# Reviewing swaps in a minibinder for thiamine-phosphate synthase

An arginine stands out at one end of this site, offering a binder both a positive charge to pair with and a long side chain to lie against. It belongs to the target, thiamine-phosphate synthase from the Bacteroidota/Chlorobiota group.

Target sequence: MRDPDFRYYLITDRKQCHPRPLTEVVKQACREGIKAVQLREKDLGGRALFALAGELREITRRWEARLFINDRTDVALAVGADGVHCRETGVSPARIKNLQSSLVVGSSVHSIEASRRAEKEGADFLLFGPVFYTASKAKYGAPQGIEALQEVVEAAAVPVFAVGGITPERAPQCRSAGAYGVAGISSVMPADSVEQQVNRWRSILHTL

Starting binder, 71 residues: DDDDDELLDRVFDALHAFMADPDEEPDEDDLEDLLERARDRFEDDAPMQRVISKVMRQFERIRRRRRRRRR

Co-folded model of the target and the binder:
């Protein structure tokens, strides 16, 4: 079975957790039922990322959640992560699978052409977006929208997660378009109550 | 230890570059040297030994293919 066992893909941003440590937010999220975490801290060098990944590996293992490392396959192998997340312009899914075929590979894609390429190269699931407006992606132009999401979902043979501006209110539209699940940062990372936000996502998605 | 930290920094930097583009690796002798030093320095770190072994195997495969094909 190749389908992910999760419907909410939590992406980290430790700066949004401040003043709480990232590890405390992730621990709370996993305790409340989050099953998948992508460690994405682009400003950390390899050694610092390795240390943080080790801490998150212990947390995610305790709660039987999956751990993905953004970009750094070397770190993923070193801490025994479940998988790696690829950017469109980064290391290909094929190279990652060649190093260790058991690594699960998720890929960020921004077009139907990129989604076809990522799947052909061995991506196990896709993140497509931004579907809605987000400040972090404003410099790349208008969001892709629900129609584009639906087109990618229809073309892909692997699960597609919607990302970019996905609030609980917007998630049903993504699911109706055929998204397998959703991915996000800001719904959980800065939340005053991680428990409340995770419960909202469970209610909307029916499973995490 | 500061020396271990510096070695790890260099190892992860080299691994990152290798993962990004193994065909344009700046100096394959430098990566192999760093990995051998890390293997010795962190011999009791099973996760580190596993990643080193996988990368070295990939590195040797690329070198063997280039030499045997002669093109």
């Amino acid at each position: 079975m190749r389908d992910p066992d999760f419907r909410y893909y939590l992406i980290t941003d430790r700066k949004q957790c401040h003043p709480r440590p990232l590890t405390e937010v992730v621990k709370q999220a996993c305790r409340e039922g989050i099953k998948a975490v992508q460690l994405r801290e682009k400003d950390l060098g390899g050694r610092a990322l390795f240390a943080l990944a080790g801490e998150l590996r212990e947390i995610t293992r305790r709660w039987e959640a999956r751990l993905f490392i953004n970009d750094r396959t070397d770190v993923a192998l070193a801490v025994g992560a479940d998988g790696v997340h690829c950017r469109e312009t980064g290391v290909s899914p094929a190279r990652i699978k060649n190093l260790q075929s058991s690594l699960v590979v998720g890929s960020s894609v921004h077009s139907i052409e990129a989604s076809r390429r990522a799947e052909k190269e061995g991506a196990d699931f896709l993140l497509f977006g931004p579907v809605f407006y987000t400040a972090s992606k404003a410099k790349y132009g208008a969001p892709q929208g629900i129609e584009a999401l639906q087109e990618v979902v229809e073309a892909a043979a692997v699960p597609v997660f919607a990302v970019g501006g996905i609030t609980p209110e917007r998630a049903p539209q993504c699911r109706s378009a055929g998204a397998y699940g959703v991915a996000g940062i800001s719904s959980v990372m800065p939340a005053d109550s991680v428990e409340q936000q995770v419960n909202r996502w469970r209610s909307i998605l029916h499973t995490l | 230890d500061d020396d271990d930290d510096e070695l790890l920094d260099r190892v992860f930097d080299a691994l990152h570059a290798f993962m990004a583009d193994p065909d344009e690796e700046p100096d394959e002798d430098d990566l192999e040297d760093l990995l051998e030093r890390a293997r010795d320095r962190f011999e009791d770190d099973a996760p580190m030994q596993r990643v080193i072994s996988k990368v070295m195997r990939q590195f040797e495969r690329i070198r063997r293919r280039r030499r045997r094909r002669r093109r």

That arginine is R47, and the binder's first helix meets it with D5, L8 and D9 before continuing past target F50, R72 and D74. The following loop reaches target R95, while the third helix lies against target L77, A78, L99 and Q100. All structures and outcomes here are computed, so experiments might tell a different story. Each variant is built on and compared with the reference, the best design up to that point.

## V51A + Q58S

Predicted affinity rises sharply with V51A + Q58S. In the third helix, V51 touches target L77, whereas alanine sits against F50 and A78. Serine gives up most of Q58's contact with target L99. Binder V55 now meets target L77, and binder R61 hydrogen-bonds to the L99 backbone. Smaller side chains may let this helix seat better, though neither swap can be credited alone. Both enter the reference.

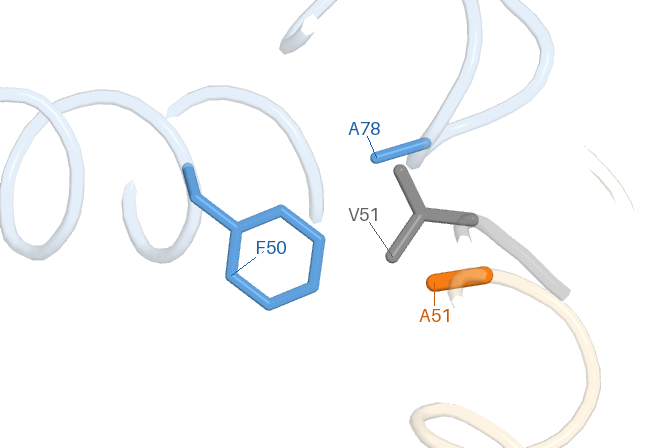
V51A near target F50 and A78, with the old binder laid onto the new pose, the old side chain gray, the new one orange and target residues blue. In every panel, a dashed line is a polar contact in that particular model; the text goes by what most predictions agree on, which may be fewer bonds.

## V55I + R65Q

V55I + R65Q leaves predicted binding about level. Isoleucine keeps valine's contact with target A78 but loses L77. Glutamine only grazes target N98, whose backbone the arginine hydrogen-bonds. These losses appear to cost little here, and the reference stays.

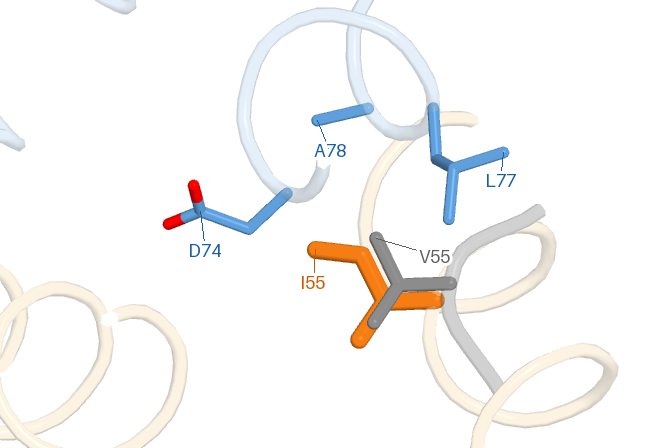
V55I beside target D74, L77 and A78.

## D5I + F18H

The pair D5I + F18H is expected to hurt. Isoleucine still rests against target R47 but lacks the aspartate's salt bridge and backbone hydrogen bond. H18 gains a backbone hydrogen bond with target R95, where F18 has no lasting contact. The lost charge pairing plausibly outweighs that gain, and neither swap is kept.

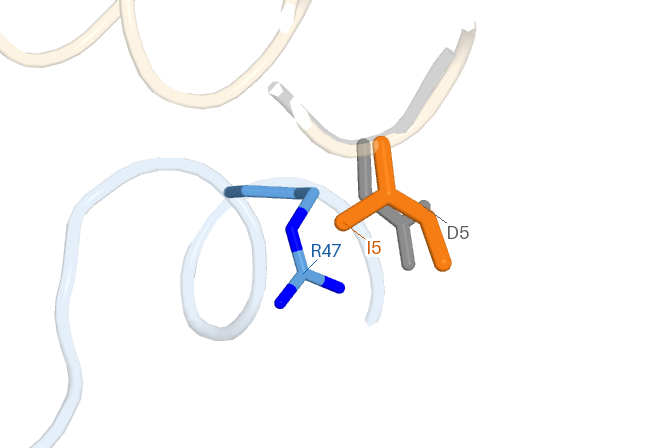
D5I beside target R47.

## M19T + K54N

M19T + K54N is predicted to improve binding. Threonine retains methionine's contacts with target R95 and L99 while trading T73 for D74. K54 lies against target G80, whereas the shorter asparagine touches A78 and hydrogen-bonds to its backbone, which may help locate the third helix. Binder E25 gains a salt bridge with target R95, although binder H16 and R61 lose their hydrogen bonds to target R72 and L99. The swaps share the credit and both carry forward.

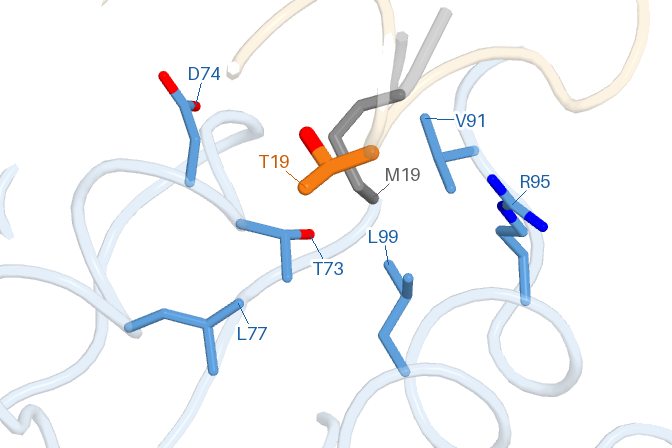
M19T among target T73, D74, L77, V91, R95 and L99.

## L15Y + R65Q

By the score, L15Y + R65Q is inferior and is set aside. Tyrosine adds target L77 to leucine's contact with D74, and glutamine keeps only the backbone part of R65's hydrogen bonding to target N98. Binder H16 gains hydrogen bonds, but binder F12 and F18 lose their backbone bonds with target R72 and R95. Since R65Q appears in an earlier neutral pair, the ring disturbing the first helix is the likelier cause.

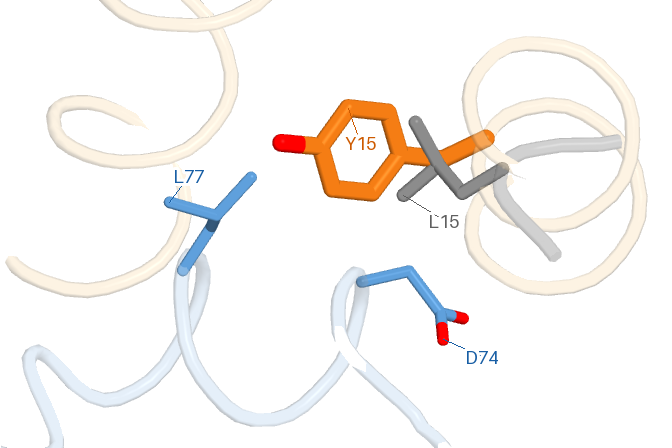
L15Y next to target D74 and L77.

## A20L + S58H

With A20L + S58H, predicted affinity falls steeply. Binder position 20 only brushes target V91 and R95 either way. Histidine preserves serine's contact with target L77 and hydrogen bond to Q100, and also leans against Q100. However, binder V55 leaves target L77 and binder E25 loses its salt bridge. The ring may prop the third helix away from the surface. The reference is unchanged.

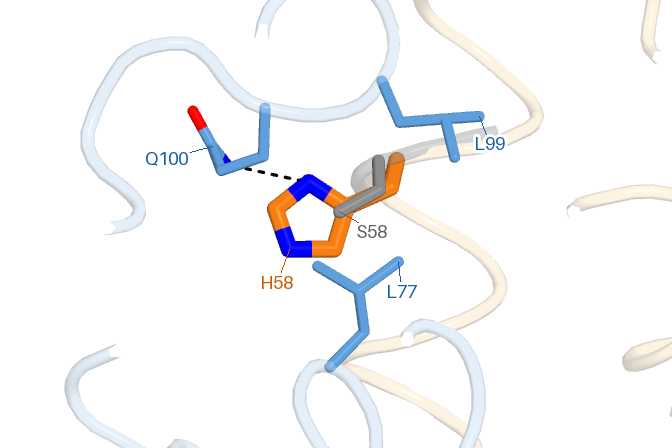
S58H with target L77, L99 and Q100.

## D9Q + I52L

The predicted effect of D9Q + I52L is negative. Neutral glutamine cannot replace D9's salt bridge with target R47, and binder F12 loses its backbone bond with target R72. Neither residue at binder position 52 holds a target contact, so the missing charge is the simpler explanation. Both swaps are dropped.

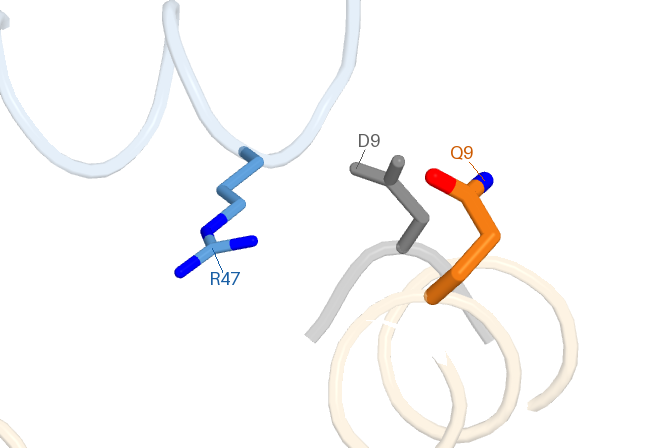
D9Q shown with target R47.

## D21R + A51G

D21R + A51G is expected to make little difference. In the binder's loop, arginine loses only a glancing contact with target R95. Glycine gives up most of alanine's contact with target F50 and A78, suggesting that smallness matters more here than the methyl group itself. The reference keeps D21 and A51.

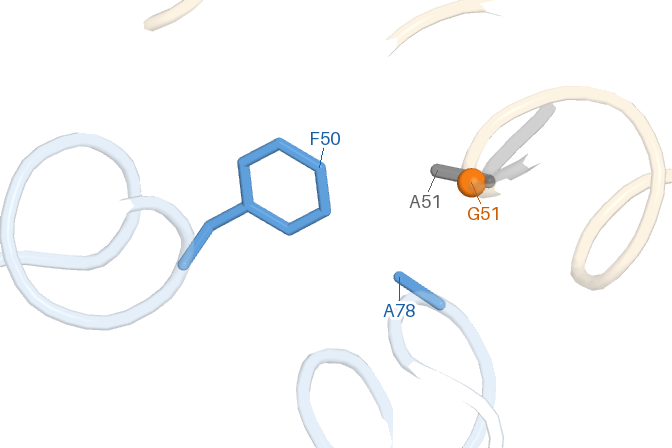
A51G opposite target F50 and A78.

## D9Y + R65T

D9Y + R65T is predicted to impair binding severely. Neither new side chain engages the target consistently, so D9's salt bridge with target R47 and R65's hydrogen bonds to target N98 disappear together. A new salt bridge from binder R50 to target E58 does not make up the difference. Loosening both ends of the interface may explain the size of the drop, and the pair is not retained.

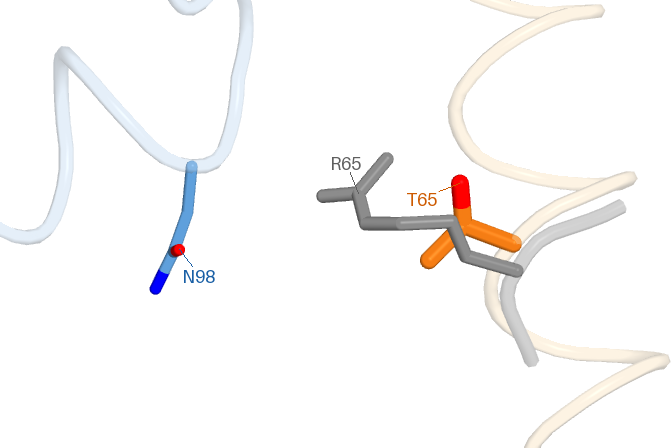
R65T shown with target N98.

## F18D + R65E

F18D + R65E is far inferior by the score. The acidic replacements lose the hydrogen bonds with target R95 and N98, and the binder shifts. Binder D5 and D9 surrender their salt bridges with target R47, which pairs with binder D4 instead. With the whole pose altered, the contacts cannot separate the effects of the swaps. Neither carries forward.

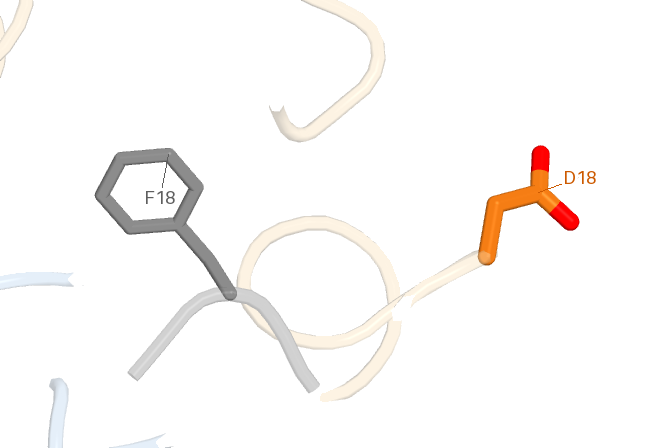
F18D, with the old binder laid onto the new pose and no target residue near enough to draw.

## L15H + A51F

Together, L15H + A51F is expected to hurt badly. Histidine keeps leucine's contact with target D74, bonds to its backbone and reaches L77, while phenylalanine meets the same target F50 and A78 as alanine. Yet binder F12 and F18 again lose their backbone hydrogen bonds. Rings at these close-fitting positions probably crowd the interface, even as they add local contacts. The reference stands.

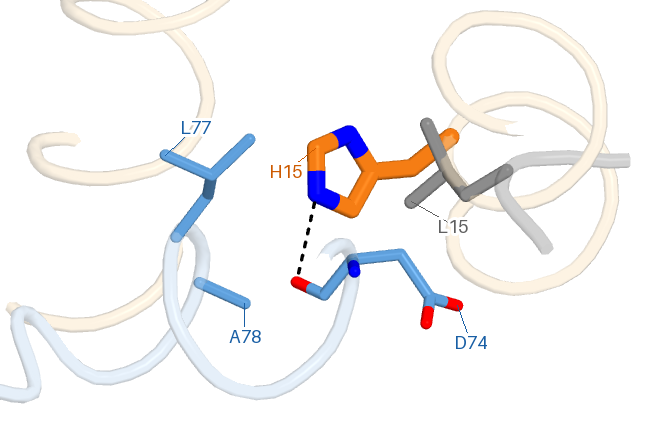
L15H near target D74, L77 and A78.

## T19V + P22H

Predicted affinity falls with T19V + P22H, so the pair is left out. Valine is similar in shape to threonine, keeps its contacts with target D74, R95 and L99, and adds T73. Histidine loses proline's contact with target R95. That loss, or a more flexible binder loop, may account for the decline.

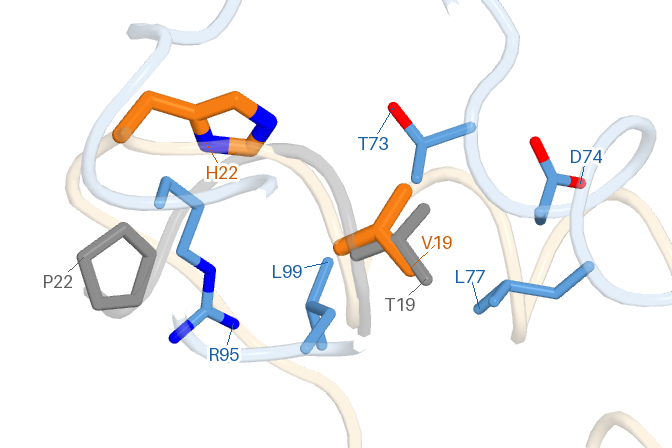
T19V + P22H with target T73, D74, L77, R95 and L99.

## T19V + P26V

For T19V + P26V, the predicted effect is roughly neutral. Valine 19 makes the same contacts as in the previous variant, and binder position 26 has no stable contact either way. Binder P22 and E25 let go of target R95, but binder D21 and E24 take over. This points to P22H as the earlier liability and suggests the loop can hold R95 in more than one way. The reference remains as it is.

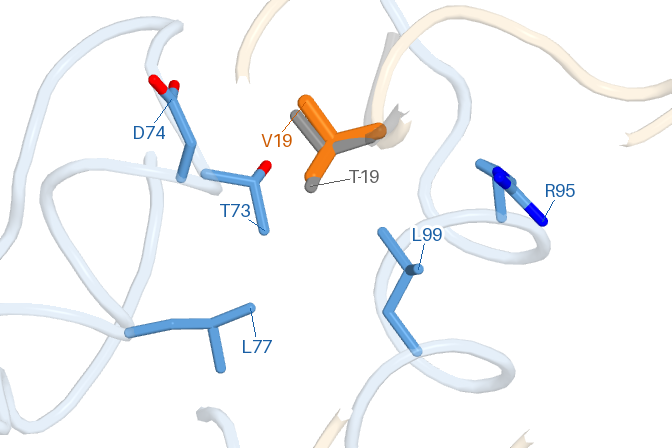
T19V amid target T73, D74, L77, R95 and L99.

## L15Y + E25Q

L15Y + E25Q has a strongly negative predicted effect. Tyrosine again reaches target L77 as well as D74, with the same loss of backbone bonds at binder F12 and F18. Glutamine also removes E25's salt bridge with target R95. Crowding and lost charge pairing probably add up, and both swaps are discarded.

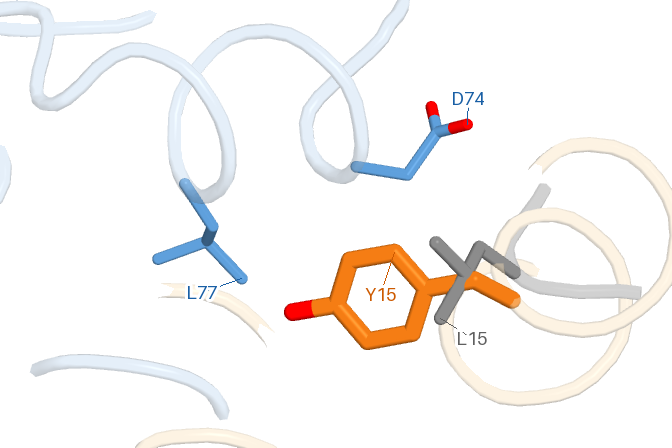
L15Y alongside target D74 and L77.

## F18G + R50K

F18G + R50K is predicted to impair binding greatly. Glycine loses F18's backbone hydrogen bond with target R95, and binder E25's salt bridge goes too. Lysine loses only R50's faint contacts with target E58 and A78. Flexible glycine may unsettle the end of the first helix and the adjoining loop, though the swap is not tested alone. Neither is adopted.

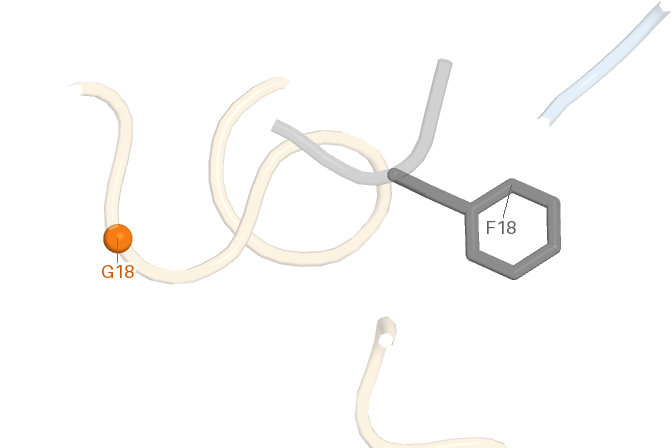
F18G near target R95, with the old binder laid onto the new pose.

## M19T + V51A + K54N + Q58S

The best design overall carries M19T + V51A + K54N + Q58S. Its predicted binding is far better than that of the starting design, and its interface is modelled with confidence.

Final sequence: DDDDDELLDRVFDALHAFTADPDEEPDEDDLEDLLERARDRFEDDAPMQRAISNVMRSFERIRRRRRRRRR

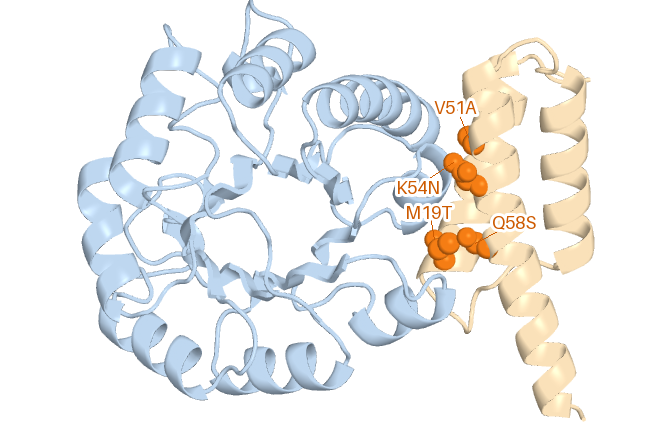
The whole final complex, with the target pale blue, the binder pale orange and side chains that differ from the start as orange spheres.

On the binder's first helix, the predictions favor aspartates at 5 and 9 to pair with target R47, with L8 alongside. Binder F12 covers target G46 and F50, while H16 meets target R72. Against target D74, leucine suits position 15, and either threonine or valine suits 19. Target R95 appears best served by retaining binder F18, P22 and a loop acid such as E25.

On the third helix, the predictions favor compact side chains facing target F50, L77 and A78: alanine or glycine at 51, valine or isoleucine at 55, and serine at 58. Polar groups complete the fit, with binder N54 bonding to the target A78 backbone, S58 and R61 to target Q100, and R65 to target N98.

Because the swaps come in pairs, individual preferences remain inferences. The predictions argue against rings at binder positions 15, 51 and 58, aspartate or glycine at 18, threonine or glutamate at 65, and removal of the acids that face target R47 and R95.